# Tracing substitutions in a minibinder against ZapA

The target was cell division protein ZapA from the Bacteroidota/Chlorobiota group.

Target sequence: MADPEPTKSIRVRILGREYALRVREDDEAHTRRIASSVDARMKQFKDNHPDQAELTTAVMTALTLAEELYLQREEHEDGTTALNEELARLSKQLEEATPAPDDAPDADAQAAGDSPDGPTP

Starting binder sequence: MSRIKELWDYAADMLDDDDDDDFDDDFEEFAELLIELVEEFAADADRNGKGKSKGGDFVFEFDDDTGDPLDIVLMALLAIFWLQDSNS

Co-folded model of the target and the binder:
């Protein structure tokens, strides 16, 4: 099963414009569904706001989807009660398994060495 | 949730602004922030091992020459929808 990222170019249509996308061959059907869904979502927005420019339509649709995705993440974290119970158990286990910091008199040095100062770009 | 609210406020101010001359520069910055948010979602999904999110490692690129702000937002839209569909 060589997966050296064999890719292909496909064409999808969004808001009457055709775009060439490079996708993994295994993802062609899924990508076409996604493009169709994006197109339908943008058209729905445009039907509700017919005076908006295409760019505005795209921006607002993207923000709406990002918000929906973020809410989905919160639903997954919405084992909030279960999470709170797990945190309480973990805190109790930490008190029992992690003695006072006196066991690691160099804990500050370890924490400092664990974080490089500039994990940027 | 505050990151998305910052993006909403940024976009609303950018689109409502009378000063259209700076719009392309402001939009380019907005698009970069939006793409970073999408990459953050993809990384979180991969970290959870949920959905086998191809959005995390998934990069579809326009094969054609693209430079319009619309094309950048459409790429982000496709990525967001990909992640949302994988989570559904």
């Amino acid at each position: 099963m060589a997966d050296p990222e064999p890719t292909k170019s496909i064409r999808v249509r969004i808001l009457g414009r055709e775009y060439a996308l490079r996708v993994r061959e295994d993802d062609e059907a899924h990508t076409r569904r996604i493009a169709s869904s994006v197109d339908a979502r943008m058209k729905q927005f445009k039907d509700n706001h017919p005076d908006q420019a295409e760019l505005t339509t795209a921006v607002m649709t993207a923000l709406t989807l990002a918000e929906e995705l973020y809410l989905q993440r919160e639903e997954h974290e919405d084992g909030t009660t279960a999470l709170n119970e797990e945190l309480a158990r973990l805190s109790k286990q930490l008190e029992e398994a992690t003695p006072a910091p006196d066991d690691a008199p160099d804990a500050d040095a370890q924490a400092a060495g664990d974080s490089p100062d500039g994990p940027t770009p | 949730m505050s990151r998305i609210k910052e993006l909403w406020d940024y976009a609303a101010d950018m689109l409502d602004d009378d000063d259209d001359d700076d719009f392309d520069d402001d939009f380019e910055e907005f698009a970069e922030l939006l793409i970073e948010l999408v990459e953050e979602f993809a990384a979180d999904a991969d970290r959870n091992g949920k959905g086998k999110s191809k959005g995390g490692d998934f990069v579809f690129e326009f094969d054609d020459d693209t430079g319009d702000p619309l094309d950048i937002v459409l790429m982000a839209l496709l990525a967001i929808f990909w992640l949302q569909d994988s989570n559904s």

All structures and binding outcomes here were computed from models of the complex, not measured.

## Trial 1: p.Met1Leu, p.Phe41Trp, p.Glu61Ala

Binder Met1 touched target Tyr70 and Leu71, while Phe41, in binder helix 2, lay against target Ala66, Leu69, Tyr70 and Arg73. Binder Glu61 paired backbones with target Arg22.

When these substitutions entered the starting sequence, predicted binding weakened. No reliable pose emerged to explain why, and the starting design remained the parent sequence.

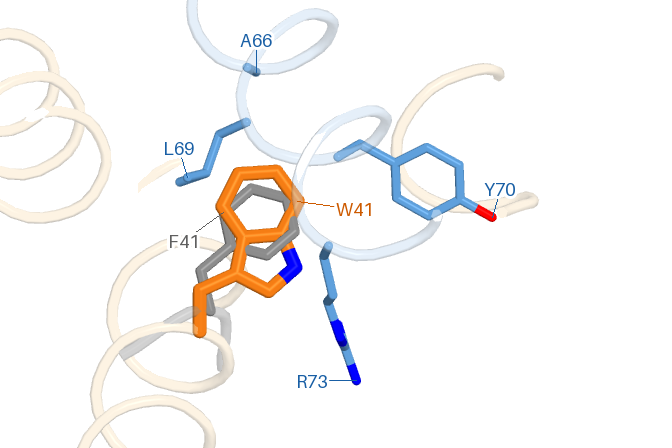
Close-up of p.Phe41Trp, with the old side chain gray, the new one orange, and target Ala66, Leu69, Tyr70 and Arg73 blue. Each close-up shows one of several predicted models, with close polar atoms joined by dashes; the text counts only contacts that most of the models share.

## Trial 2: p.Phe41Gln, p.Asp64Phe, p.Gln84His

Binder Phe41 covered the patch around target Leu69, binder Asp64 grazed target Ala20, and binder Gln84 hydrogen-bonded to target Glu68.

The computed call was that binding went down. The binder could not be placed confidently, though glutamine may have been a poor substitute for a nonpolar ring.

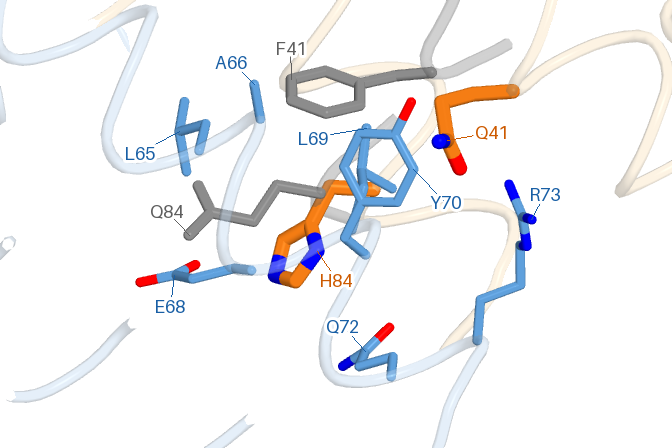
Substitutions p.Phe41Gln and p.Gln84His with target Glu68, Leu69, Tyr70 and Arg73.

## Trial 3: p.Met1Ser, p.Lys52Arg, p.Leu70Val, p.Leu74Ile

In binder helix 3, Leu70 touched target Arg17, Glu54 and Leu55, and Leu74 touched target Ile14, Tyr19 and Met42. Binder Met1 met target Tyr70 and Leu71; binder Lys52 had no lasting partner.

Versus the parent sequence, this variant was predicted to bind better and replaced it. Binder Val70 and Ile74 kept their partners, Ile74 adding target Leu15, while Ser1 only brushed the target and Arg52 stayed free. Beta-branched side chains may have fitted this surface better, but no substitution was tested alone.

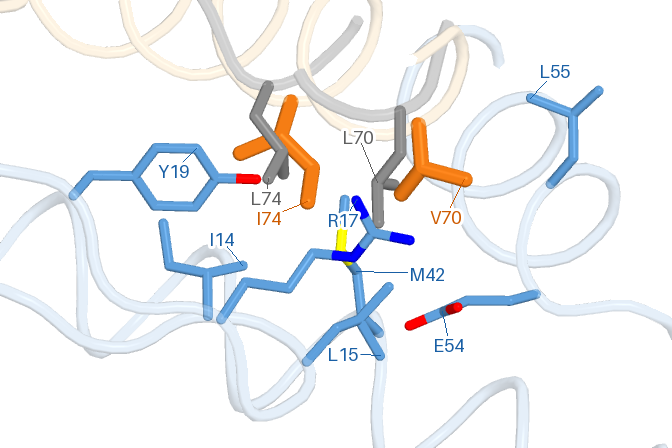
Substitutions p.Leu70Val and p.Leu74Ile near target Ile14, Tyr19 and Leu55, with the old binder overlaid on the new pose.

## Trial 4: p.Ser1Tyr, p.Ile4Val, p.Phe60Tyr

Binder Ser1 grazed target Tyr70, and Ile4, in binder helix 1, touched target Ala66, Glu67 and Tyr70. On the binder's strand, Phe60 met target Leu21.

In this variant, the modelled interaction was weakened. Binder Tyr1 rested on target Tyr70, but Val4 lost target Ala66 and Tyr60 had no stable contact. The shorter valine and the hydroxyl at position 60 may both have cost nonpolar packing.

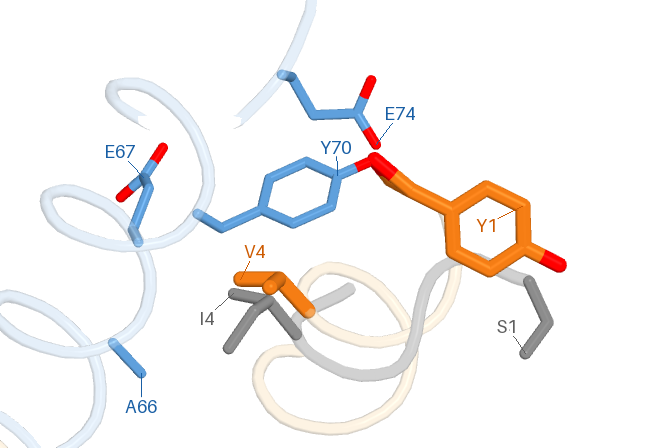
Substitutions p.Ile4Val and p.Ser1Tyr with target Ala66, Glu67 and Tyr70.

## Trial 5: p.Ile4Leu, p.Asp44Glu, p.Gln84Val

Binder Ile4 sat against target Ala66, Glu67 and Tyr70, binder Asp44 against target Arg73, and binder Gln84 against target Leu69.

Predicted affinity improved greatly, and this became the parent sequence. Binder Leu4 kept the same partners, and Glu44 formed a salt bridge with target Arg73. Binder Val84 touched target Glu68 and Leu69, with a backbone hydrogen bond to target Gln72. Glutamate's reach and valine's nonpolar surface plausibly helped, although their contributions could not be separated.

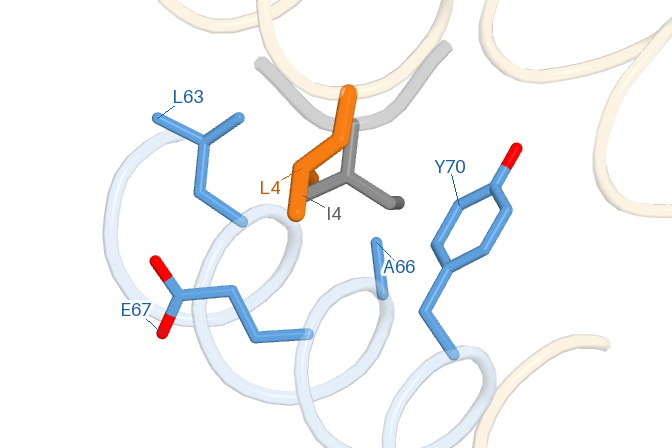
Substitution p.Ile4Leu with target Leu63, Ala66, Glu67 and Tyr70.

## Trial 6: p.Leu15Phe, p.Phe41Leu, p.Asp64Glu

In binder helix 1, Leu15 contacted target Leu55, Thr56 and Val59. Binder Phe41 spanned target Leu69, Tyr70 and Arg73, and binder Asp64 skimmed target Ala20.

Under these substitutions, the interface was expected to become weaker. Binder Phe15 kept only target Thr56, Leu41 kept only target Leu69, and Glu64 found no partner. Side-chain shape apparently mattered beyond hydrophobicity.

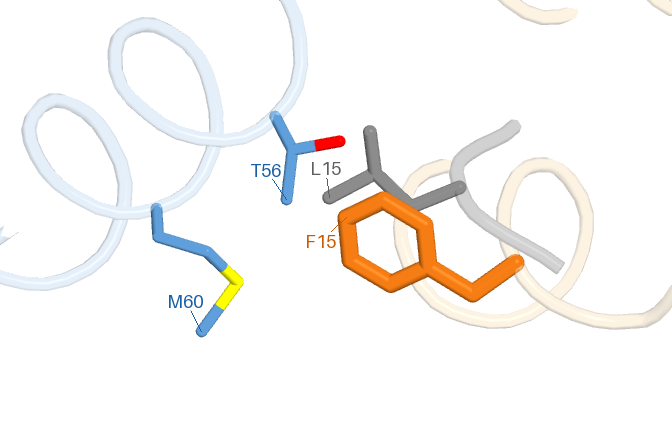
Substitution p.Leu15Phe near target Thr56 and Met60, with the old binder overlaid on the new pose.

## Trial 7: p.Glu40Leu, p.Leu78Met, p.Phe81His

Binder Glu40 formed a salt bridge with target Arg73. In binder helix 3, Leu78 and Phe81 shared target Ile34 and Val38, among other partners.

When these substitutions were introduced, predicted binding weakened sharply. The binder shifted, the bridge disappeared, and neither Met78 nor His81 reached target Val38. A new hydrogen bond from binder His81 to target Ser37 seemingly could not repay those losses.

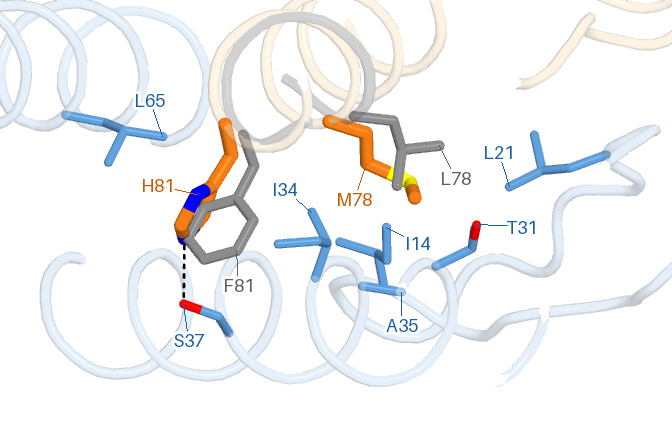
Substitutions p.Leu78Met and p.Phe81His near target Ile14, Ile34 and Ser37, with the old binder overlaid on the new pose.

## Trial 8: p.Ala11Val, p.Phe41Ile, p.Val70Leu

Binder Ala11 lightly touched target Val59 and Leu63. Binder Phe41 covered target Leu69, Tyr70 and Arg73, and binder Val70 met target Arg17, Glu54 and Leu55.

The computed call was a steep drop in binding, with no dependable pose. Leucine at position 70 had been accommodated in the starting design, so crowding at 11 or losing the ring at 41 seemed likelier causes.

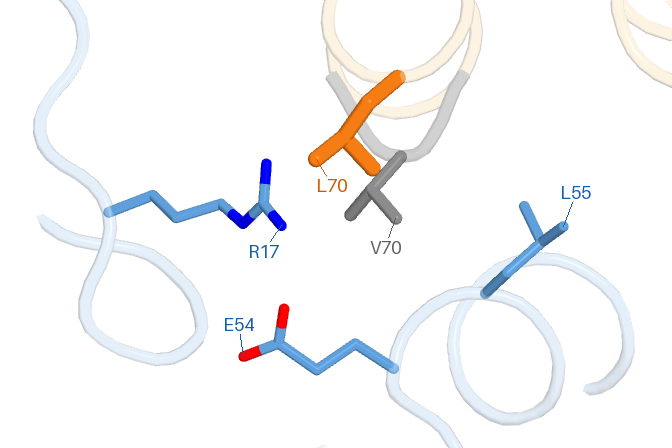
Substitution p.Val70Leu near target Arg17, Glu54 and Leu55, with the variant overlaid on the earlier pose.

## Trial 9: p.Lys54Asp, p.Val59Arg, p.Pro69Tyr

In a binder loop, Lys54 grazed target Arg24 and Val59 rested on target Asp27. Binder Pro69 skimmed target Leu55.

Versus the parent sequence, the variant was predicted to bind worse. Binder Asp54 bridged to target Arg24 but approached target Glu5, Arg59 lost target Asp27, and Tyr69 leaned on target Leu55. Charge repulsion and lost loop packing may have outweighed the gains.

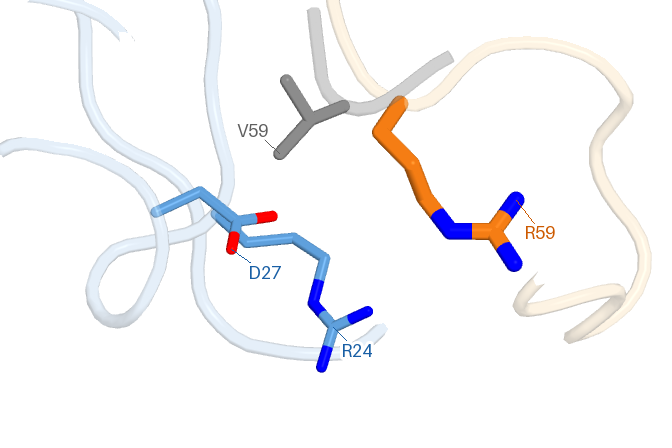
Substitution p.Val59Arg near target Arg24 and Asp27, with the old binder overlaid on the new pose.

## Trial 10: p.Leu4Met, p.Leu37Glu, p.Phe41Asn, p.Glu61Arg

Binder Leu4, Leu37 and Phe41 all touched target Tyr70, while binder Glu61 paired backbones with target Arg22.

In this variant, the modelled interaction was greatly weakened. The pose moved, binder Met4 disengaged, and Glu37 and Asn41 hardly reached the target, though Arg61 kept the backbone bond. Polar replacements probably helped dismantle the cluster around target Tyr70.

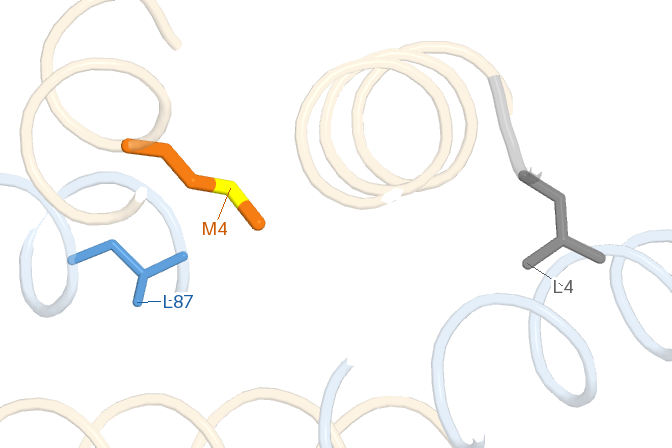
Substitution p.Leu4Met and target Leu87, with the old binder overlaid on the new pose.

## Trial 11: p.Ser1Phe, p.Ala11Val, p.Glu44Lys, p.Phe62Tyr

Binder Ser1 hydrogen-bonded to target Tyr70, and Ala11 brushed target Val59 and Leu63. Binder Glu44 bridged to target Arg73, and Phe62 lay on target Tyr19 and Leu21.

Predicted affinity diminished markedly versus the parent sequence. No trustworthy pose was available, but placing lysine beside an arginine could have turned attraction into repulsion.

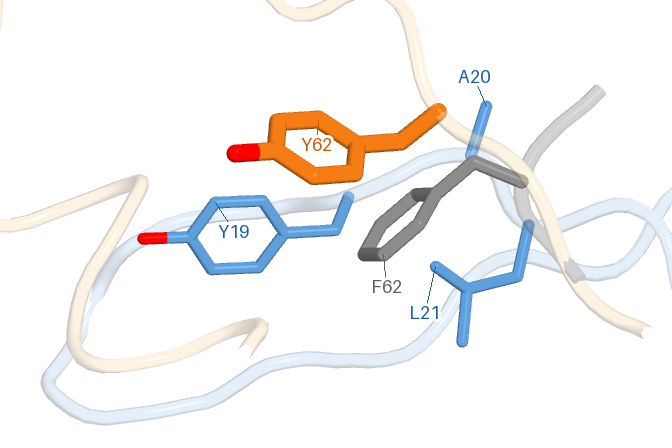
Substitution p.Phe62Tyr with target Tyr19, Ala20 and Leu21.

## Trial 12: p.Glu44Asn, p.Val59Ile, p.Leu83Ile

Binder Glu44 paired with target Arg73, binder Val59 touched target Asp27, and binder Leu83 touched target Leu69.

Under these substitutions, the interface was expected to weaken. All three new residues made only glancing contact. Neutral asparagine could not keep the salt bridge, and the isoleucines perhaps fitted less well.

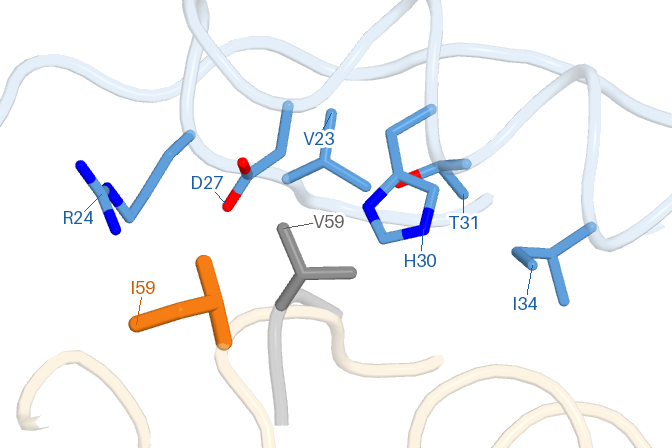
Substitution p.Val59Ile with target Val23, Arg24 and Asp27.

## Trial 13: p.Val59Pro, p.Asp63Glu, p.Trp82Tyr

Binder Val59 touched target Asp27, and binder Trp82 touched target Ile34. Just past the binder's strand, Asp63 hydrogen-bonded to target Ser9 and Ala20 and bridged to target Arg22.

When these substitutions were introduced, predicted binding improved, and all were carried forward. Earlier partners were retained, while binder Glu63 added target Leu21 and binder Tyr82 added target His30. These additions, or proline stiffening the loop, may have produced the gain.

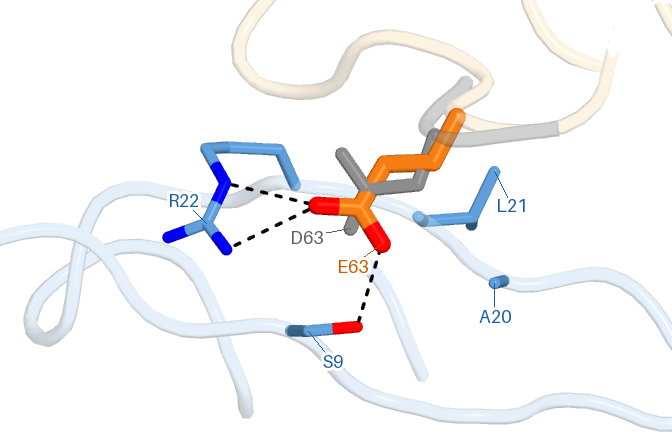
Substitution p.Asp63Glu with target Ser9, Ala20, Leu21 and Arg22.

## Trial 14: p.Phe23Leu, p.Glu61Thr, p.Phe62Tyr, p.Asp71Phe

Binder Phe23 touched target Leu55, Glu61 paired with target Arg22, and Phe62 covered target Tyr19 and Leu21. Binder Asp71 bridged to target Arg17 and hydrogen-bonded to target Tyr19.

Versus the parent sequence, the variant was predicted to bind far worse. Binder Leu23 and Thr61 kept their contacts, but Tyr62 loosened and Phe71 lost both polar bonds, making those two the likelier causes.

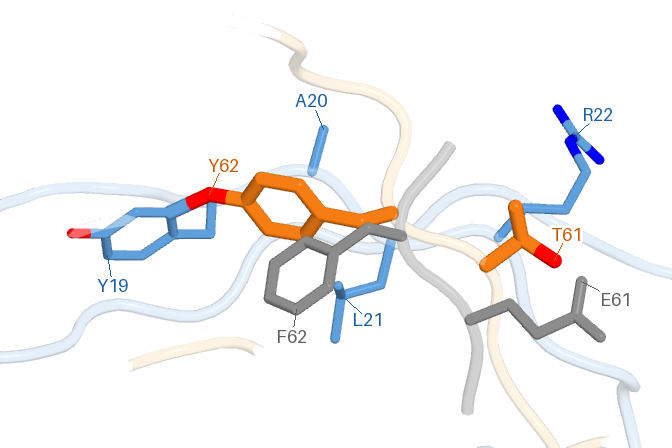
Substitutions p.Phe62Tyr and p.Glu61Thr with target Tyr19, Leu21 and Arg22.

## Trial 15: p.Pro59Asn, p.Tyr82Asp, p.Val84Asp, p.Asp85Tyr

Binder Pro59 met target Asp27. In binder helix 3, Tyr82 touched target His30 and Ile34, Val84 engaged target Leu69 and Gln72, and Asp85 hydrogen-bonded to target His30.

In this variant, the modelled interaction was much weakened. Every position still touched the target, but the hydrogen bonds from 84 and 85 vanished. Aspartates against nonpolar target Ile34 and Leu69 probably also paid a penalty for shedding water.

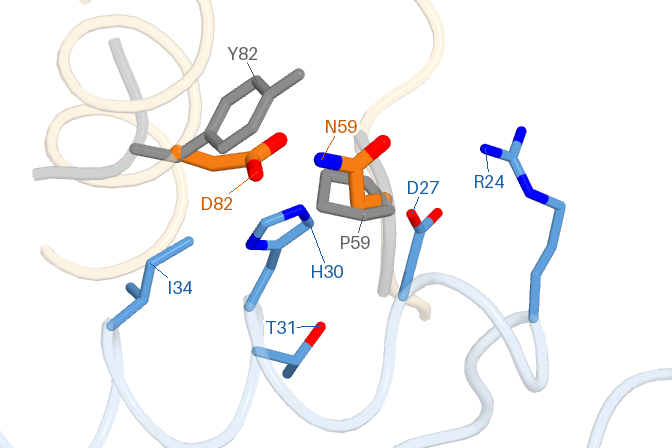
Substitutions p.Pro59Asn and p.Tyr82Asp with target Asp27, His30 and Ile34.

## Trial 16: p.Phe23Tyr, p.Phe60His, p.Leu77Lys, p.Val84Leu

Binder Leu77 nestled among target Val38, Met42, Ala58, Thr61, Ala62 and Leu65. Binder Phe23 touched target Leu55, Phe60 met target Leu21 and Thr31, and Val84 met target Leu69 and Gln72.

Predicted affinity fell far below that of the parent sequence. The pose was uncertain, but burying lysine's charge in a largely nonpolar pocket was a plausible cause.

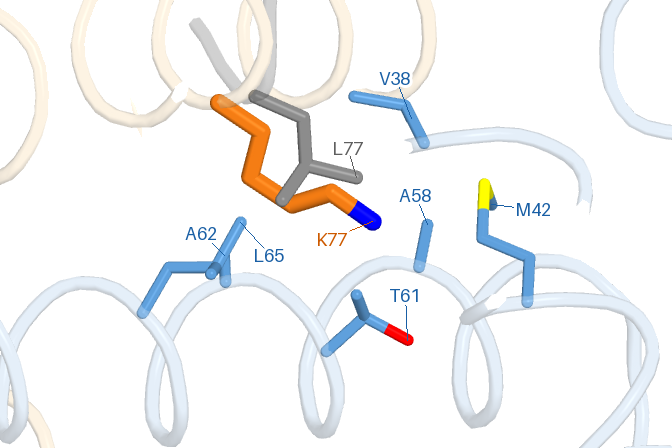
Substitution p.Leu77Lys near target Val38, Met42 and Leu65, with the variant overlaid on the earlier pose.

## Trial 17: p.Leu15Met, p.Asp20Met, p.Ala31Leu

Binder Leu15 contacted target Leu55, Thr56 and Val59, while Asp20 and Ala31, in binder helix 2, had no lasting target partners.

Under these substitutions, the interface was expected to become far weaker. The pose shifted, binder Met15 kept only target Thr56, and Met20 and Leu31 stayed off the target. Lost packing at 15 or disturbance within the binder could have been responsible.

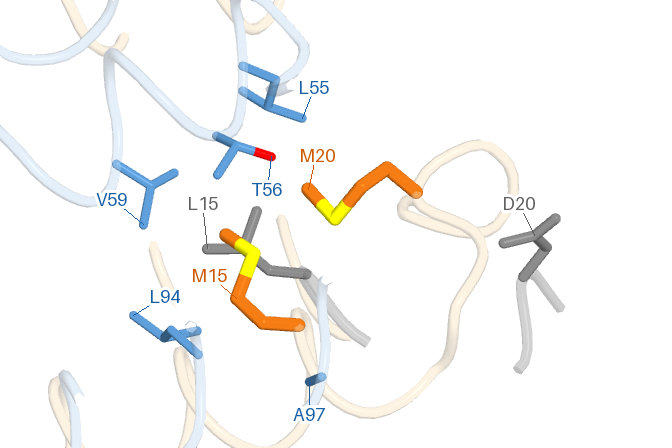
Substitutions p.Leu15Met and p.Asp20Met with target Leu55, Thr56 and Val59, the old binder overlaid on the new pose.

## The resulting design

The best design came from trial 13 and included the substitutions of trials 3 and 5. It was predicted to bind far better than the start, with a confidently modelled interface.

Final binder sequence: SSRLKELWDYAADMLDDDDDDDFDDDFEEFAELLIELVEEFAAEADRNGKGRSKGGDFPFEFEDDTGDPVDIVIMALLAIFYLVDSNS

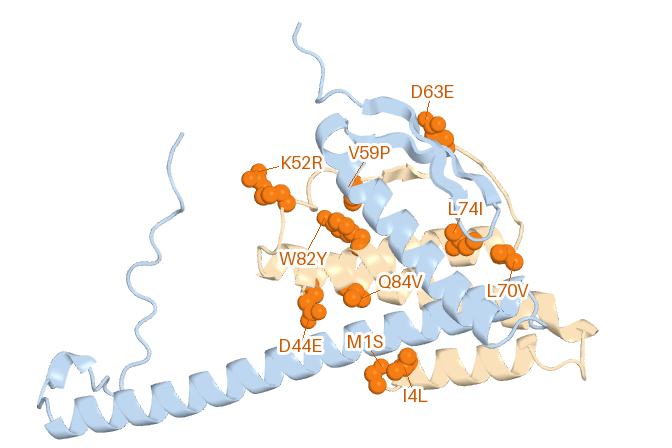
The whole final complex, with the target pale blue, the binder pale orange and side chains that differ from the start as orange spheres.

## What ZapA wants from a binder

The predictions favored a nonpolar face on binder helix 3: Val70, Ile74, Leu77, Leu78, Phe81 and Val84. Binder Leu4, Leu37 and Phe41 enclosed target Tyr70, binder Leu15 covered target Leu55 and Val59, and binder Phe60 and Phe62 lay on target Leu21.

Around this packing, the models favored acidic binder residues facing target arginines: Glu40 and Glu44 for Arg73, Glu63 for Arg22, and Asp71 for Arg17.

Because substitutions always came in groups, the warnings remained inferences. The predictions argued against removing those salt bridges, putting charged or polar groups into the nonpolar patches, and enlarging binder Ala11. Every variant that replaced binder Leu15, Phe41, Phe60 or Phe62 was predicted to bind worse, even when the replacement was chemically similar.